# Changes to a helical minibinder against a DUF6968 domain

The starting design is a 93-residue helical minibinder modelled against a DUF6968 domain-containing protein from Sorangium cellulosum.

Target: MYDVRVEDIVAERELVFRESGSELDQPVVVRLGRPHLGEHAPNYTIYYEIQGPGDALYTYFAAGVDSMQALVLVFVAVNAHLDRLKQGGRLSWLDAEDLGFPTGC

Starting design: SAKLPKEVLEMNIRFFLIDVEDIDEKLIKELVDILSQPESPEINKKLIEVLRKIKKYFPVKRDFKNLALYVYYYVQAYKNPELKKQFKELMNE

The predicted pose of the binder on its target:
Amino acid sequence: MYDVRVEDIVAERELVFRESGSELDQPVVVRLGRPHLGEHAPNYTIYYEIQGPGDALYTYFAAGVDSMQALVLVFVAVNAHLDRLKQGGRLSWLDAEDLGFPTGC
Amino acid sequence: SAKLPKEVLEMNIRFFLIDVEDIDEKLIKELVDILSQPESPEINKKLIEVLRKIKKYFPVKRDFKNLALYVYYYVQAYKNPELKKQFKELMNE
């Protein structure tokens, strides 16, 4: 598990999660860290975290050959995690099911 | 062209496989090996073939699509019209 330090956060979005069978809305916050050179260059790494629902905290990373590719790939990874979370409930952003992240093809 | 170290690439690929049970480890290693080679028509053919074998292990089609999207962007398939078409067919089957 990788930690994303507060000073390194460059973007975040708060989503609303409603667990299947619940009327309770819970925040889920996606945070992206600053792209940085990996420990063993030549790759760039972006740490990200997904906080919530509840006390859950998930941190991981995506890597690319440059910081732009790492950015593209981190959204694919974030979207994959959120898709798994949707198996247990419904996610929304600004009251819409479209969460507004770049998606792909 | 530049490629990620195999170990880093494998870690990222395995994230998309976290809920997939009983996958043949040889398929994961084959995918990583293919992704570590320079692009060519032969490599692109092998890439689609291995992804099609991996797809069979996903009970949820959306989860496979996310792996396929990761690979799509990693290899920059959007720059190759034929490869782009093959990825779209693979993800929509």

Binder helices 1 and 4 make most of the contacts. Helix 1 lies along the target strand containing Y60 and F61 and sets F15 and F16 against the target helix around A77 and A80. Helix 4 follows that same helix from Q69 to D83 and reaches the target's tail, G104 and C105. The binder's N-terminal loop rests near target V65.

All structures and outcomes here are computed, not measured, with gains and losses in binding taken from how a structure prediction model rates each interface. Each trial starts from the best design so far, called the parent.

## Trial 1: M11K

Binder M11, in helix 1, packs on target F61 and makes a backbone hydrogen bond to Y60. With lysine there, predicted binding is about the same, and the change is not kept. The hydrogen bond goes, but K11 still lies on F61, probably because its aliphatic stem can stand in for methionine.

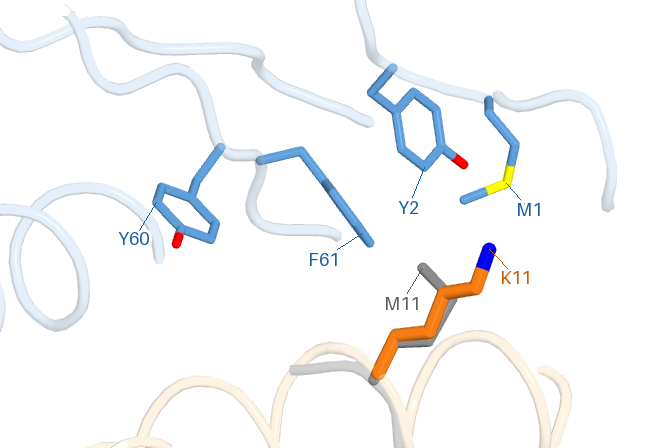
M11K beside target Y2, Y60 and F61, with the old side chain gray, the new one orange and target residues blue. Each close-up shows one of several predicted models, with close polar atoms joined by dashes; the description keeps to bonds found in a majority of the models.

## Trial 2: F16A/Y74I

Binder F16 covers target V76, A77 and A80, while Y74 in helix 4 makes a backbone hydrogen bond to Q69. The pair is expected to reduce affinity and is dropped. A16 has no lasting contact, neighboring F15 loses target A77 and H81, and I74 packs on L73. Uncovering the hydrophobic patch is a plausible cause, though the two changes cannot be separated.

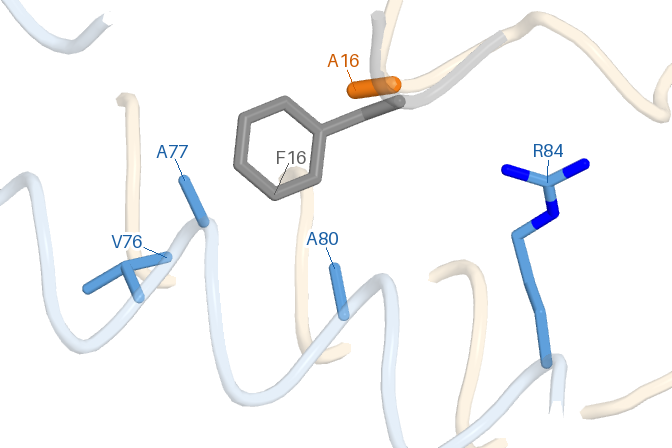
F16A with target V76, A77, A80 and R84.

## Trial 3: A2D

Near the binder's N-terminus, A2 rests on target V65. The calculation is indifferent to aspartate, so the parent stays. D2 only grazes V65, suggesting that this contact contributes little.

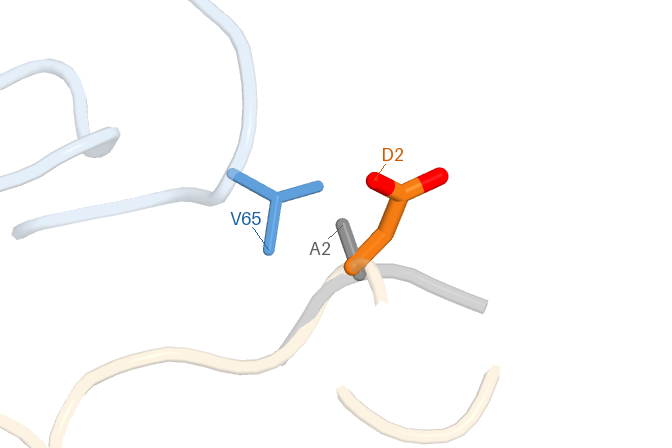
A2D next to target V65.

## Trial 4: R62Q/Y74L

Binder R62, in helix 4, forms a salt bridge with target D83, and Y74 bonds to Q69 through its backbone. This variant is superior by the score and becomes the parent. Q62 still packs on D83 without the charge pair, and L74 keeps the backbone bond. Binder D63 gains a hydrogen bond to target Q87 and L4 reaches V65, while N12 loses its bond to the A63 backbone. The salt bridge is evidently dispensable, but neither change alone can be credited.

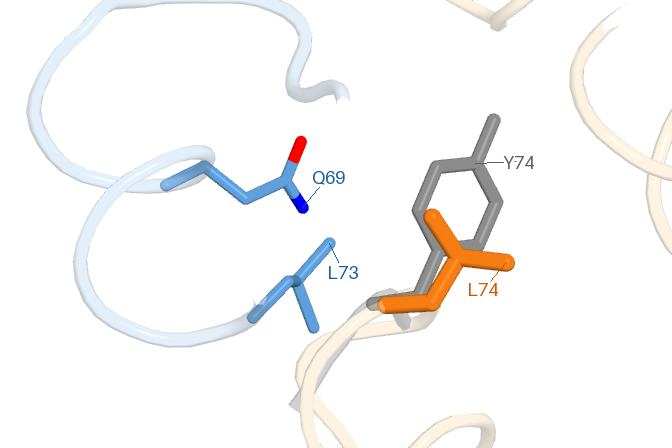
Y74L beside target Q69 and L73.

## Trial 5: L4E/N66A

Binder L4 nestles against target N43, A63, G64 and V65. N66, in helix 4, packs on A80 and hydrogen-bonds to D83. The double change is predicted to bind far worse and is discarded. The model cannot place this binder with confidence, so new contacts cannot be read. Putting a charge on a largely nonpolar patch could be costly, as could removing the bond to D83.

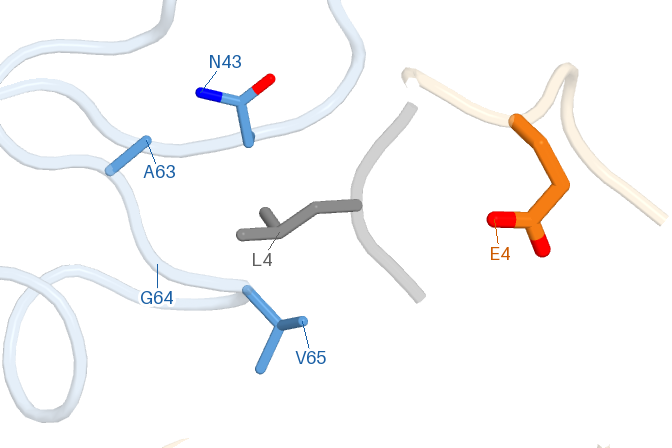
L4E laid onto the parent's pose, with target N43, A63, G64 and V65.

## Trial 6: M11L/Y70F

In this parent, binder M11 touches target Y2 as well as Y60 and F61, and Y70 in helix 4 packs on L73. Together the changes are computed to be unfavorable and are not retained. L11 keeps the Y60 and F61 contacts but misses Y2, F70 adds V76, and binder N12 regains its bond to A63. These modest shifts do not explain the loss.

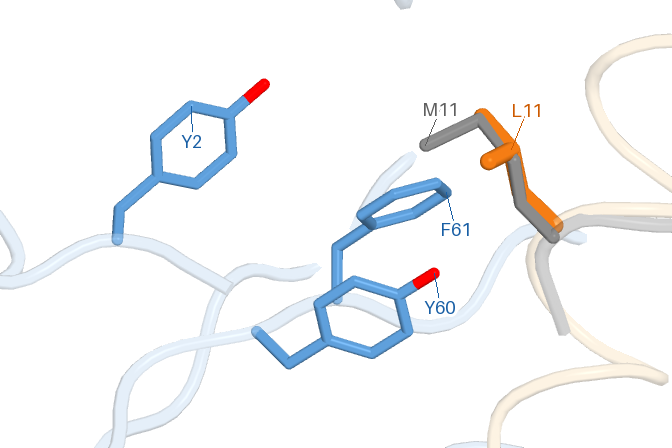
M11L among target Y2, Y60 and F61.

## Trial 7: L4Y

Here binder L4 changes alone, in its niche between target N43 and the A63 to V65 stretch. Tyrosine is disfavored by the calculation, and leucine stays. Y4 hydrogen-bonds to Q69 and the A63 backbone but leaves N43, while binder A2 loses V65 and M11 loses Y2. The larger ring may unsettle the N-terminal segment by more than its new bonds repay.

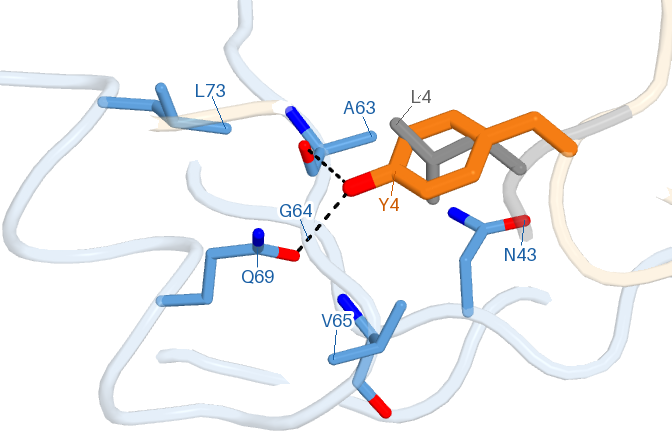
L4Y with target N43, A63, G64, V65 and Q69.

## Trial 8: F16M

This trial replaces only binder F16, the ring lying over target V76, A77 and A80. Methionine is predicted to bind worse and is set aside. M16 gains a backbone hydrogen bond to R84 but packs only on A80. As the alanine variant also suggests, these small target side chains seem to need a broad hydrophobic cover.

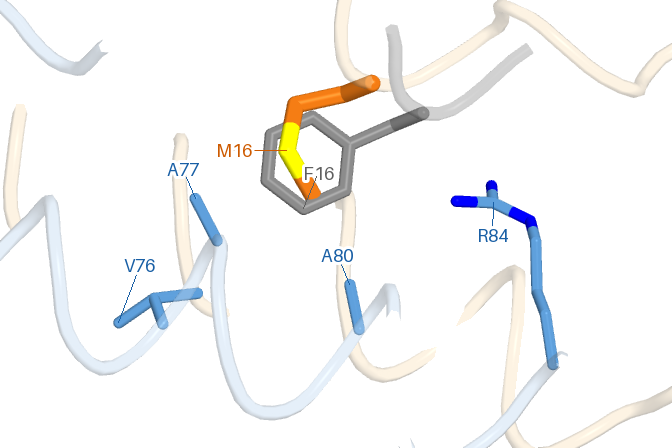
F16M against target V76, A77, A80 and R84.

## Trial 9: P5A

Binder P5 leans on A41 and P42 in a target loop. Alanine leaves expected affinity essentially unchanged, and the parent stands. A5 has no persistent contact, while distant binder K88 picks up target C105. The proline contact appears peripheral.

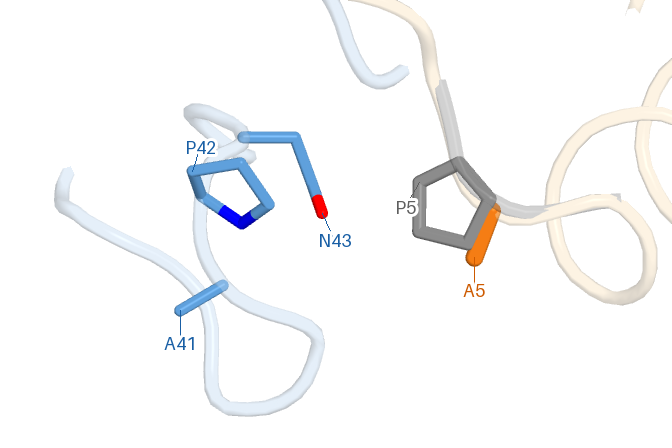
P5A near target A41, P42 and N43.

## Trial 10: N12Y

Binder N12, in helix 1, only skims the target strand from Y60 to A63. Tyrosine is computed to be strongly unfavorable and is rejected. Y12 packs on Y60, F61, A62 and A77 and hydrogen-bonds to the F61 backbone. However, binder F15 loses its packing on H81 and R84, and F16 loses A77, although both gain backbone bonds to R84. The ring probably crowds the space between strand and helix, displacing its neighbors.

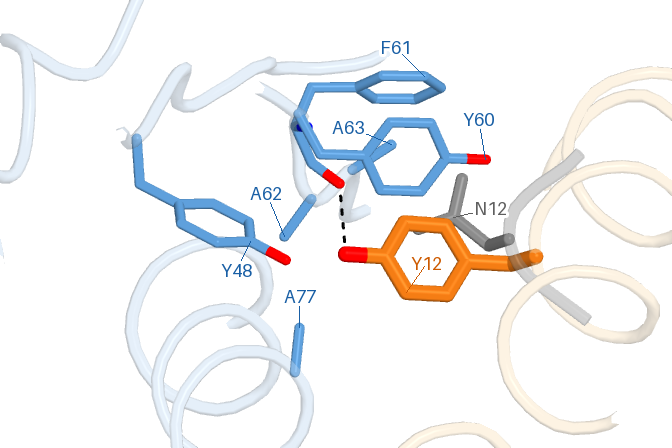
N12Y with target Y60, F61, A62, A63 and A77.

## Trial 11: N12Q

The same loosely engaged binder N12, beside target Y60 to A63, now becomes glutamine. The change is expected to enhance affinity and is carried forward. Q12 hydrogen-bonds to the F61 backbone, and the only contact lost is binder L4 on V65. Tyrosine bonds to that backbone too, so the advantage probably lies in reaching it with a slim side chain that leaves F15 and F16 undisturbed.

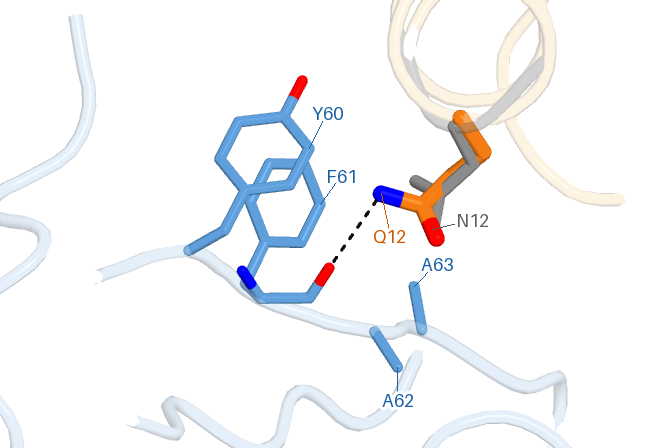
N12Q along target Y60, F61, A62 and A63.

## Trial 12: L69I

Binder L69, in helix 4, packs on the target's terminal G104 and C105. The calculation favors isoleucine, which joins the parent. I69 packs on V76 instead, while binder L4 recovers V65 and P5 contacts P42. The beta-branched side chain may fit better against the target helix, likely a firmer surface than the tail.

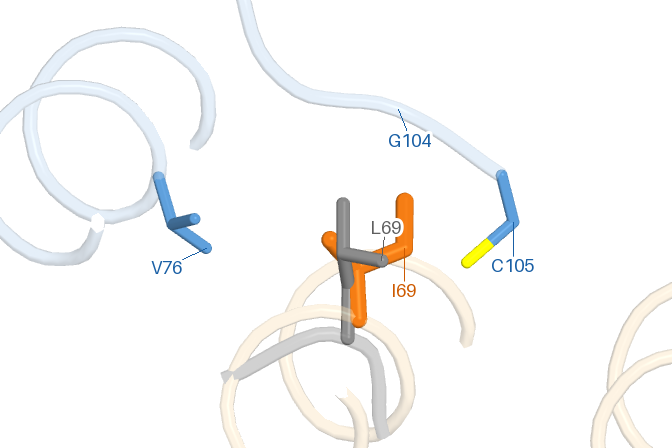
L69I with target V76, G104 and C105.

## Trial 13: A2G

Binder A2 still sits on target V65. Removing its methyl group makes no appreciable difference by the score, so alanine remains. Like aspartate, glycine hardly meets V65, again suggesting a permissive position.

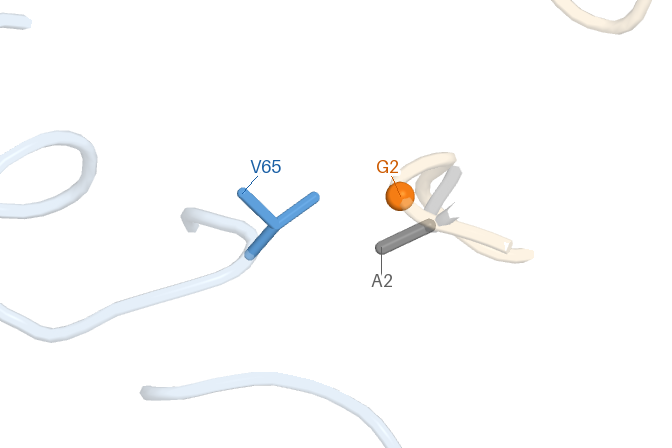
A2G beside target V65.

## Trial 14: V8A/I69V

Binder V8, in helix 1, brushes target N43, F61 and A63, and I69 rests on V76. The variant is inferior by the score and goes no further. A8 loses contact, whereas V69 still meets V76. Around target R84, F15 loses its packing, F15 and F16 gain backbone bonds, and binder D19 forms a salt bridge. Trimming either side chain could loosen the fit, and the trial cannot say which matters.

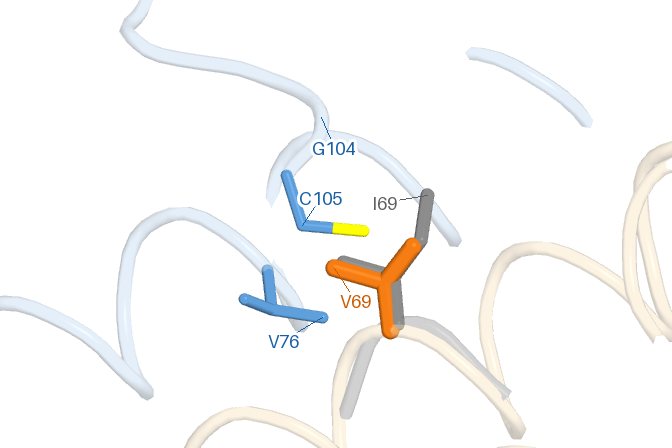
I69V with target V76, G104 and C105.

## Trial 15: K55R/L74Y

Binder K55, in helix 3, has no regular target contact, and L74 makes the backbone bond to Q69. Predicted binding holds level, and neither change is adopted. R55 also stays clear of the target, Y74 only grazes Q69 and L73, and binder D19 pairs with R84. That tyrosine can return here hints that R62Q mattered more in trial 4, though the background now differs.

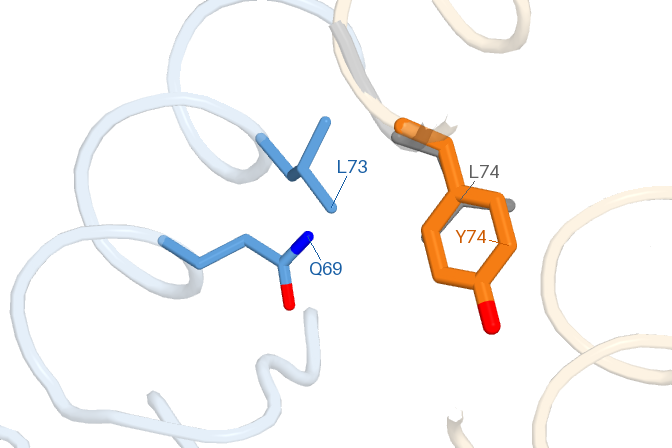
L74Y next to target Q69 and L73.

## Trial 16: F15Q

Binder F15 spans target Y58, Y60, A77, A80 and R84. Glutamine is computed to be roughly neutral, and the parent keeps phenylalanine. Q15 retains only Y60 from that set but hydrogen-bonds to Y48, while binder Q12 adds packing on A62. These gains may offset the lost hydrophobic contact.

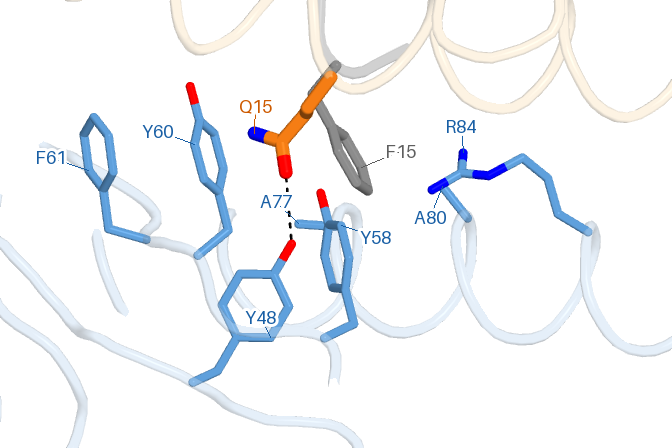
F15Q among target Y48, Y58, Y60, A77, A80 and R84.

## Trial 17: Q62I

Binder Q62 lies against target D83. Isoleucine is predicted to bind about equally well and is not taken up. I62 packs on D83 too, so a polar group seems unnecessary here.

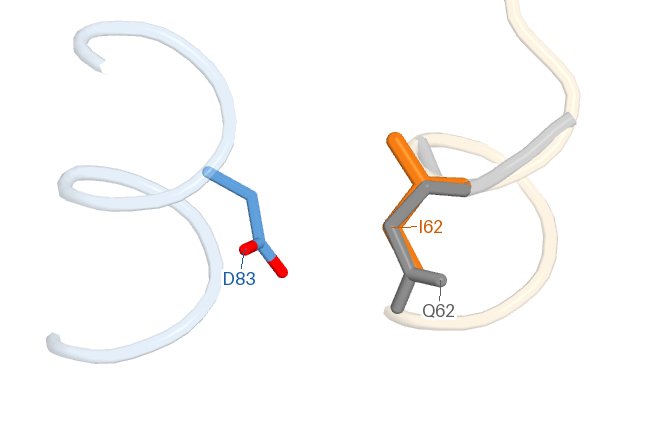
Q62I against target D83.

## The final design

The best design is the one from trial 12, carrying N12Q/R62Q/L69I/Y74L. It is predicted to bind far better than the starting design, and its interface is modelled with confidence.

Final design: SAKLPKEVLEMQIRFFLIDVEDIDEKLIKELVDILSQPESPEINKKLIEVLRKIKKYFPVKQDFKNLAIYVYYLVQAYKNPELKKQFKELMNE

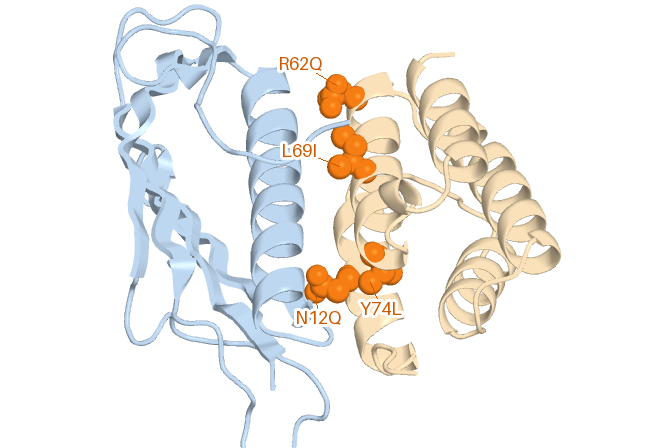
The whole final complex, with the target pale blue, the binder pale orange and side chains that differ from the start as orange spheres.

## What this target wants

The predictions favor hydrophobic cover for the target helix around V76, A77 and A80, supplied by phenylalanine at binder position 16 and isoleucine at 69. Along the target strand, they favor a slender polar residue at 12, with glutamine reaching the F61 backbone. Leucine is the best residue tried at 4, against target N43 and A63 to V65. Binder N66 bonding to D83, and Y73 bonding to the G104 backbone, are also part of the modelled interface, though neither is tested alone.

Binder positions 2, 5, 11, 15 and 62 each accept a substitution with little predicted effect, and target D83 does not appear to need a salt bridge. The calculations argue against tyrosine at 4 or 12, a smaller or more flexible residue at 16, and the pairs L4E/N66A, M11L/Y70F and V8A/I69V. Extra contacts seem to be a poor bargain when they displace the packing around them.